# Reading antibody mutations against chorismate mutase

A lone phenylalanine marks this site on chorismate mutase, in a loop beside helices bearing both oily and charged side chains. Our binder is an antibody Fv, its heavy and light chains each numbered sequentially.

Target: MPDDIGVISMVTKAVRGAIKVEDNRAMLIQEASIRLMKELITRNSIAEMDVVSIIFSITKDLTRLNPATSLRSIGFHEIPLFCVQEAFIEGQHSRIIRVLLTFNADEEKTPQPVYLNGAEILRPDLTA

Starting design: VH: QVQLLESGAVLARPGTSVKISCKASGFRFTSSTFHWVKQRPGQGLEWIGGNNMYNGITMYDPKFQGRVTITADTSTSTVFMELSSLRSEDTAVYYCARSGLFLEMYWGQGTLVTVSS VL: DIQMTQSPSSLSASVGDRVTITCKASQDVGRYFSWYQQKPEKAPKSLIYYTDFLADGVPSRFSGSGSGTDYTLTISSLQPEDFATYYCLQLNSPPLTFGGGTKVEIK

Here is the predicted structure of the unmutated complex.
Amino acid sequence: MPDDIGVISMVTKAVRGAIKVEDNRAMLIQEASIRLMKELITRNSIAEMDVVSIIFSITKDLTRLNPATSLRSIGFHEIPLFCVQEAFIEGQHSRIIRVLLTFNADEEKTPQPVYLNGAEILRPDLTA
Amino acid sequence: QVQLLESGAVLARPGTSVKISCKASGFRFTSSTFHWVKQRPGQGLEWIGGNNMYNGITMYDPKFQGRVTITADTSTSTVFMELSSLRSEDTAVYYCARSGLFLEMYWGQGTLVTVSS
Amino acid sequence: DIQMTQSPSSLSASVGDRVTITCKASQDVGRYFSWYQQKPEKAPKSLIYYTDFLADGVPSRFSGSGSGTDYTLTISSLQPEDFATYYCLQLNSPPLTFGGGTKVEIK
């Protein structure tokens, strides 16, 4: 029985998230980044050892703090963290932090995206 | 799963030293900060010091500076605390703890050190 | 050093009561704040970390709140298994400092 249920295959998966930040303030960017990451990890039951990498993007109106710095201060020491600026497009939503979290999981795992604090309008339902 | 297993209870005489261990598993040892916490019988919790395994920095509460040494062995995923010049007020349970992602603290079972004169 | 004033030092309450425990820090500790439960002869157990994140497996009747210097642990409906001693901890700056503890007794 080559695919007996007794053997679990681990594969690399990714999950998306976004949060709207109330204002361009370092503390608010920090709190939003940390809350988004906490929800992603919790909702997807991700173990610390299974995290592969974290990529943030921020809209250009968020200038007071790098989300990756926020995570370094709370134990994300060795996990690869990267942050880019979201390309400016006229009419884009303001003050958005987005994240792509890459992790190892059972191949049957269905990633559960997280959209918080007004970012729910960014859900990929139509485009996914 | 995160596990911290401490070494067994110690009976020591005043003026000697004790070294207790904390074996860690279930997380990336080199990305952790470890802590040692003292609790005297019937008393509260008191931070002794900590060791950040990522940058190698060790810090101590001034009350313990000079008598305590916190070390680690990465190859065995083990953290140690040595307390010297023991006196009766050092009788306590000594906990190791680990702060992980989001600074959540995970605790060992504690090691009873009894200093009898 | 940041001093933590925890109050009350003890309280008695009935099953079903709402219980509130407070800690006041001598200076701003931001979000670097946690709560622990300790039963006799047991290691402390994480309840709340990062001010208001609920630790895994902790019932939702526990909640944390606060900012700056004033922090609160709330138990919305006390259960028999909740009598224990509760400690706050600031992790903003070394030395890390605990509150003096609150012993919760069931009437």

Every structure here is computed, and every binding verdict is inferred from those models, not measured. Each mutant is compared with the baseline, the best design so far.

## Light R to P at position 31, F to A at 53

True or false: these mutations change binding very little.

Prediction: False; binding deteriorates sharply.

Light R31 rests against target E31, while proline finds no steady partner. Light A53 keeps F53's contact with target K38 but misses I34, and light Y49 loses its hydrogen bond to K38. Either mutation could be responsible.

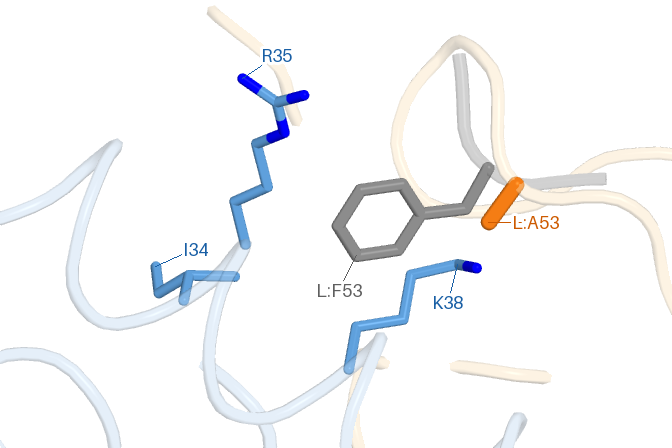
Light F to A at 53 near target I34, R35 and K38, with the old side chain gray, the new orange and the target blue. In every panel, a dashed line is a polar contact in that particular model; the text goes by what most predictions agree on, which may be fewer bonds.

## Light Y to N at position 50, F to Y at 53

Is this mutant a poorer binder than the baseline?

Prediction: Yes, much poorer.

In the baseline, light Y50 covers target I34 and I74, and light F53 meets I34 and K38. The mutant cannot be placed reliably. Small, polar asparagine may cover isoleucines poorly, though the added hydroxyl at 53 could also matter.

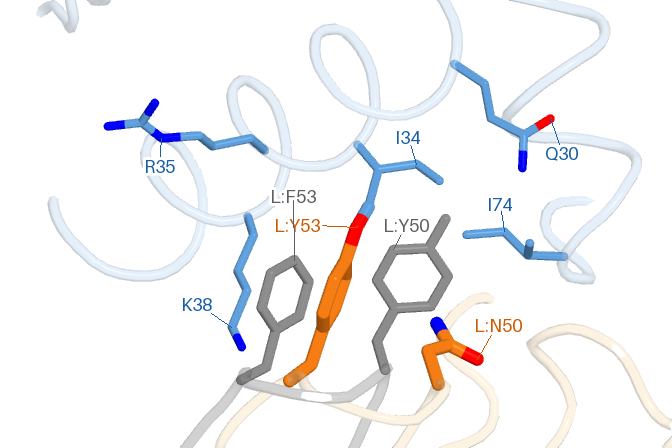
Light Y to N at 50 and F to Y at 53, near target I34, K38 and I74.

## Heavy F to I at position 102

Would I regret ordering this mutation?

Prediction: Probably; binding gets far worse.

Heavy F102 nestles among target I34, M37, K38, I41, I74 and F76, with a backbone hydrogen bond to I74. Isoleucine yields no trustworthy pose, suggesting that this pocket needs a broad ring as well as oiliness.

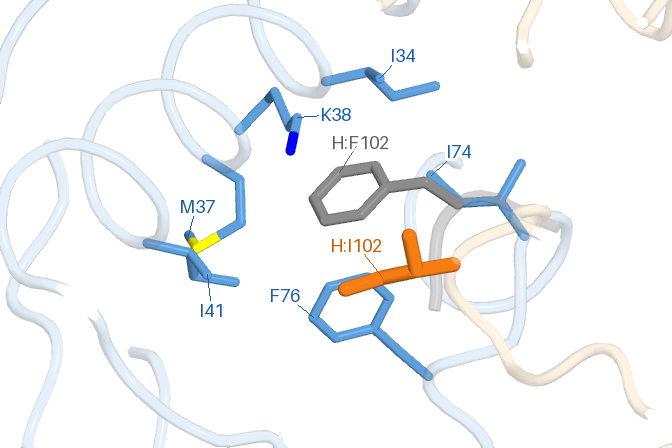
Heavy F to I at 102, overlaid on the baseline pose near target M37, I41 and F76.

## Heavy T to I at position 30, S to T at 31

True or false: this pair hardly affects binding.

Prediction: False; binding deteriorates.

Heavy T30 hydrogen-bonds to target E78, which isoleucine, lacking a hydroxyl, only grazes. Heavy T31 keeps serine's E78 contact and adds H77. The missing bond is a plausible cause, but is not tested alone.

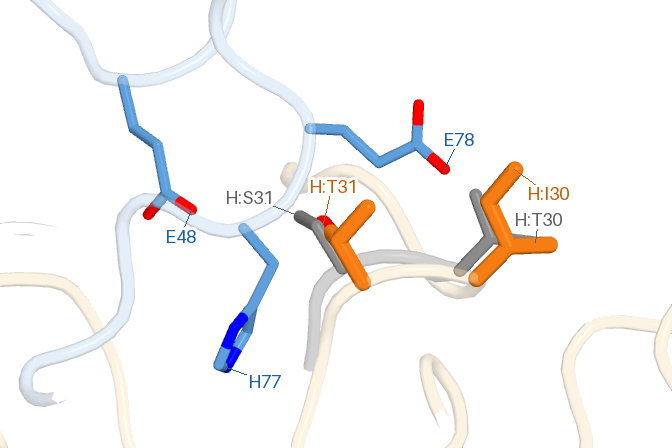
Heavy T to I at 30 and S to T at 31, near target H77 and E78.

## Heavy F to R at position 102, light Y to E at 49

Does this mutant bind more poorly?

Prediction: Yes, far more poorly.

No dependable pose emerges. Arginine brings charge to heavy F102's oily pocket. Glutamate might pair with target K38, but it replaces light Y49, which already hydrogen-bonds to and leans on that lysine.

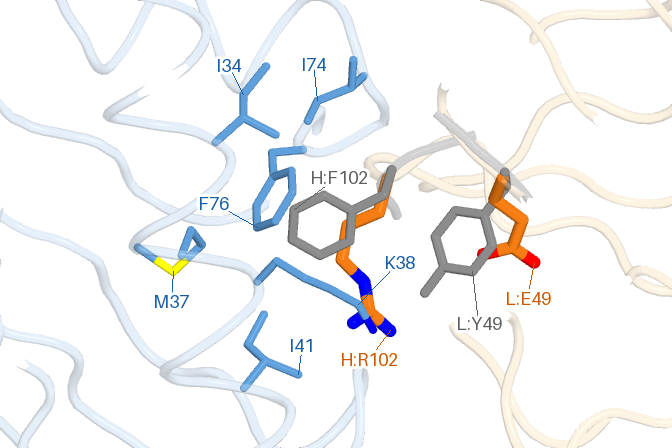
Heavy F to R at 102 and light Y to E at 49, overlaid on the baseline pose near target K38 and F76.

## Heavy R to I at position 98, light Y to E at 50

Would I regret ordering this pair?

Prediction: Probably; binding drops steeply.

Isoleucine cannot reproduce heavy R98's salt bridge with target E48, and glutamate puts charge where light Y50 covers two isoleucines. With the pose uncertain, either could explain the drop.

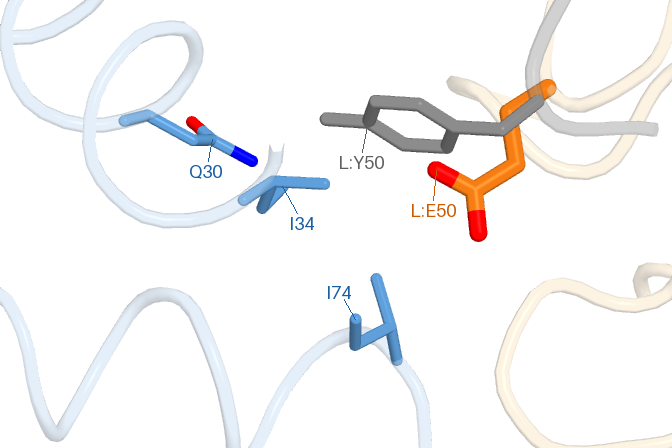
Light Y to E at 50, near target Q30, I34 and I74.

## Heavy F to Y at position 27, light F to G at 53

True or false: binding stays about the same.

Prediction: False; it deteriorates greatly.

Heavy F27 only brushes target E48 and M49, whereas light F53 lies against I34 and K38. Removing the latter ring seems the likelier cause, though the model settles on no reliable arrangement.

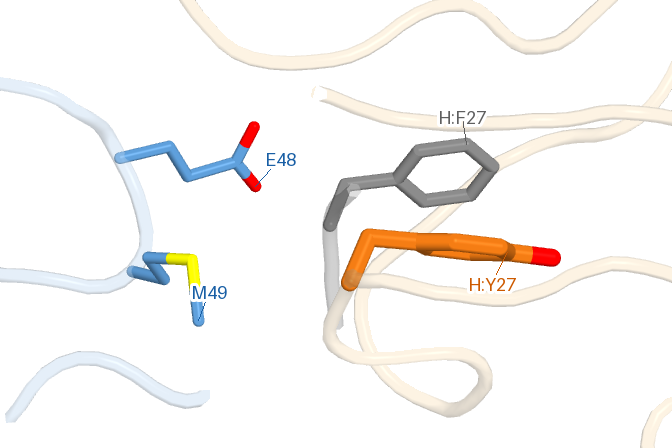
Heavy F to Y at 27, near target E48 and M49.

## Heavy F to L at position 27, light Y to V at 50

Is this mutant a poorer binder?

Prediction: Yes, by a wide margin.

Its placement is again unresolved. Heavy F27 has little target contact to lose, while valine may be too short to span target I34 and I74 as light Y50 does.

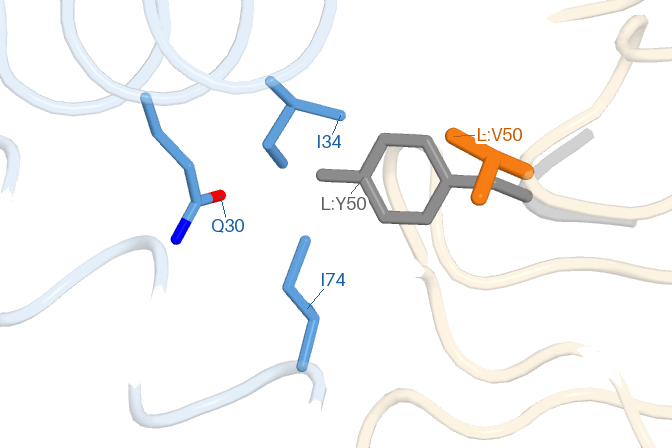
Light Y to V at 50, near target I34 and I74.

## Heavy Y to G at position 54

Is this an order I'd regret?

Prediction: Probably; binding gets worse.

Heavy Y54 lies against target H77 and E78, which glycine scarcely reaches. Heavy T30 also loses its hydrogen bond to E78, so the ring may help organize this edge.

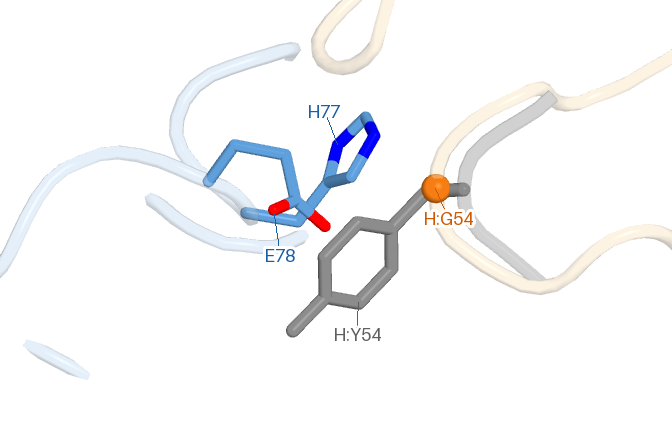
Heavy Y to G at 54, near target H77 and E78.

## Heavy L to R at position 101

True or false: this mutation makes little difference to binding.

Prediction: False; binding deteriorates badly.

Heavy L101 contacts target E48 and F76. Despite the nearby acid, arginine gives no credible pose, suggesting that this spot prefers a nonpolar side chain.

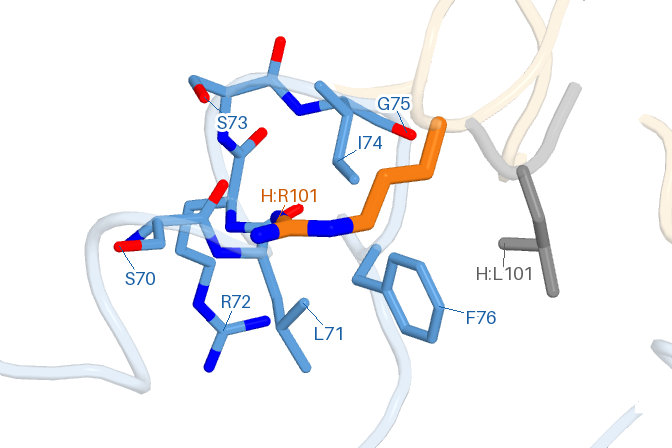
Heavy L to R at 101, overlaid on the baseline pose near target I74, G75 and F76.

## Heavy F to L at position 27, S to G at 31

Does this mutant bind less well than the baseline?

Prediction: No, it binds better and becomes the baseline.

Heavy L27 remains peripheral, grazing target M49. Heavy G31 trades serine's E78 contact for faint touches on G75, H77 and E78, while heavy L101 gains target I79. The loops may settle more snugly, but neither mutation earns sole credit. Leucine's tolerance here points to light V50 as the earlier problem.

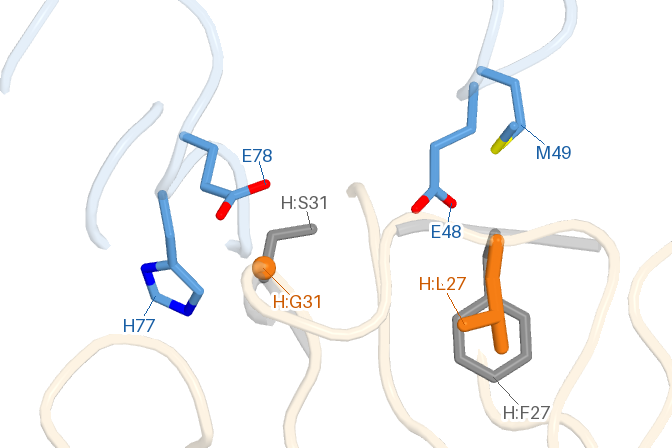
Heavy F to L at 27 and S to G at 31, near target M49, H77 and E78.

## Heavy F to I at position 102, light F to V at 53

Would I regret ordering these mutations?

Prediction: Probably; binding gets much worse.

Both rings flanking target I34 and K38 give way to smaller, branched side chains, and no convincing pose results. Heavy I102 already fares badly alone, so this says little about light V53.

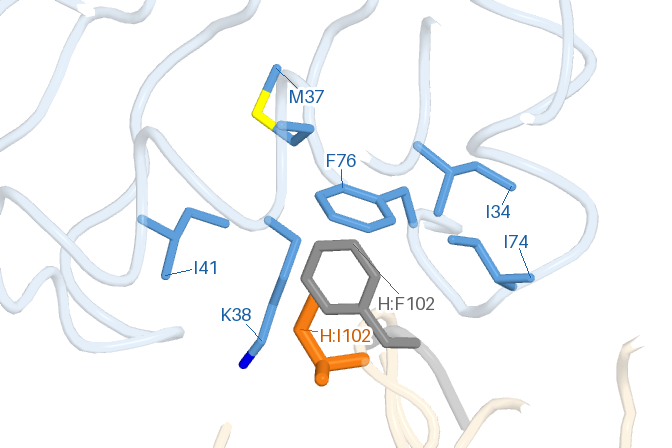
Heavy F to I at 102, overlaid on the baseline pose near target I34, K38 and F76.

## Heavy N to T at position 52, L to F at 101

True or false: these mutations leave binding nearly unchanged.

Prediction: False; binding improves, and both are carried forward.

Heavy F101 keeps leucine's contacts with target E48, F76 and I79, adds V51 and G75, and forms a backbone hydrogen bond to E48. Heavy T52 gives up asparagine's faint touch on target H77, and heavy Y54 slips off E78. Fuller packing by the ring probably helps, though it is not isolated.

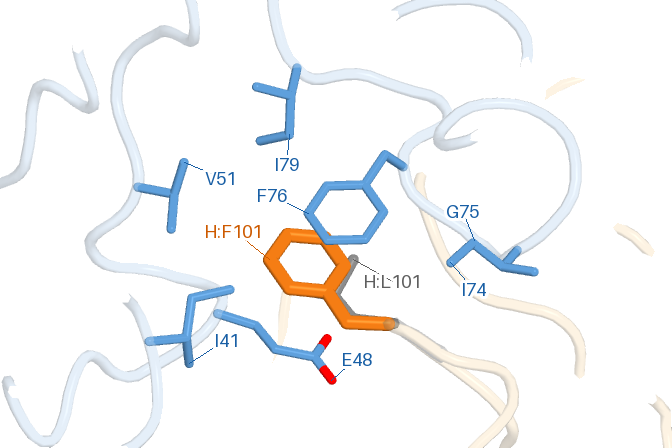
Heavy L to F at 101, near target E48, V51, F76 and I79.

## Light Y to R at position 32

Is this mutant a poorer binder?

Prediction: No, a better one, and it becomes the baseline.

Light Y32 skims target Q30, S73 and I74. Arginine, long and rich in donors, hydrogen-bonds to S73, including its backbone, which likely explains the gain. Elsewhere, heavy R28 gains a salt bridge with target E78, heavy Y54 regains E78, and heavy F101 loses G75.

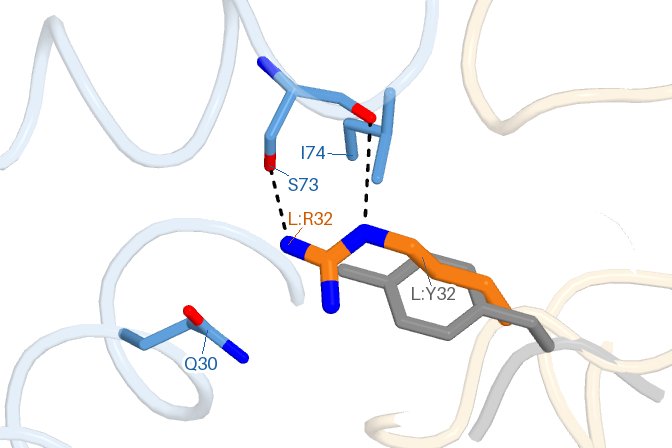
Light Y to R at 32, near target Q30, S73 and I74.

## Heavy F to E at position 102

Would ordering this one be a cause for regret?

Prediction: Probably; binding falls sharply.

The model cannot dock it with confidence. Target K38 is close, but burying a carboxylate among M37, I41, I74 and F76, where heavy F102 fits, is presumably costly.

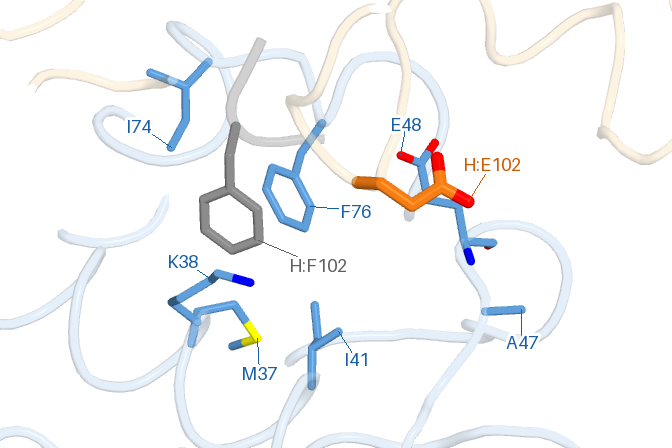
Heavy F to E at 102, overlaid on the baseline pose near target K38, I41 and F76.

## Heavy G to E at position 100, light R to V at 31

True or false: this pair barely alters binding.

Prediction: False; binding deteriorates severely.

Heavy G100 grazes target E48, I74 and G75, where glutamate could bring crowding and repulsion. Valine cannot keep light R31's salt bridge with target E31, though it removes a like charge near R35. The pose is too uncertain to separate these effects.

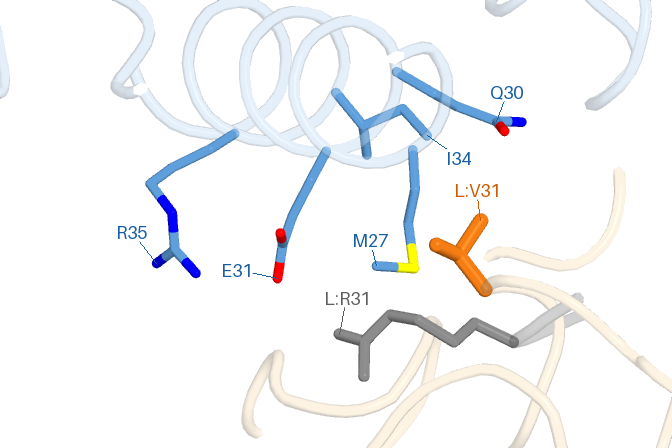
Light R to V at 31, near target E31 and R35.

## What the target wants

The best design carries heavy L27, G31, T52 and F101 with light R32. It has a confidently modelled interface and is predicted to bind far better than the start.

Final design: VH: QVQLLESGAVLARPGTSVKISCKASGLRFTGSTFHWVKQRPGQGLEWIGGNTMYNGITMYDPKFQGRVTITADTSTSTVFMELSSLRSEDTAVYYCARSGFFLEMYWGQGTLVTVSS VL: DIQMTQSPSSLSASVGDRVTITCKASQDVGRRFSWYQQKPEKAPKSLIYYTDFLADGVPSRFSGSGSGTDYTLTISSLQPEDFATYYCLQLNSPPLTFGGGTKVEIK

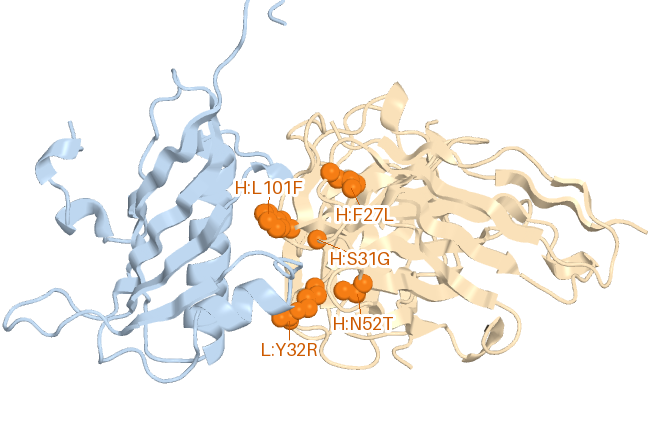
The final complex, with the target pale blue, the binder pale orange and changed side chains as orange spheres.

The predictions favor an aromatic core: heavy F102 in the pocket around target M37, I41, I74 and F76, with heavy F101 reaching V51 and I79. Light Y49, Y50 and F53 cover the stretch around target I34 and K38, although their replacements are only tested in pairs.

Around this core, the models favor polar partners: heavy R98 for target E48, heavy R28 and T30 for E78, light R31 for E31, light D52 for R35 and light R32 for S73. Heavy Y54 supplies a ring against target H77 and E78, and little heavy G31 bonds to E78 through the backbone.

They argue against charge at heavy 101 or 102, smaller side chains in place of the interface rings and, more tentatively, removing the rim's hydrogen bonds and salt bridges.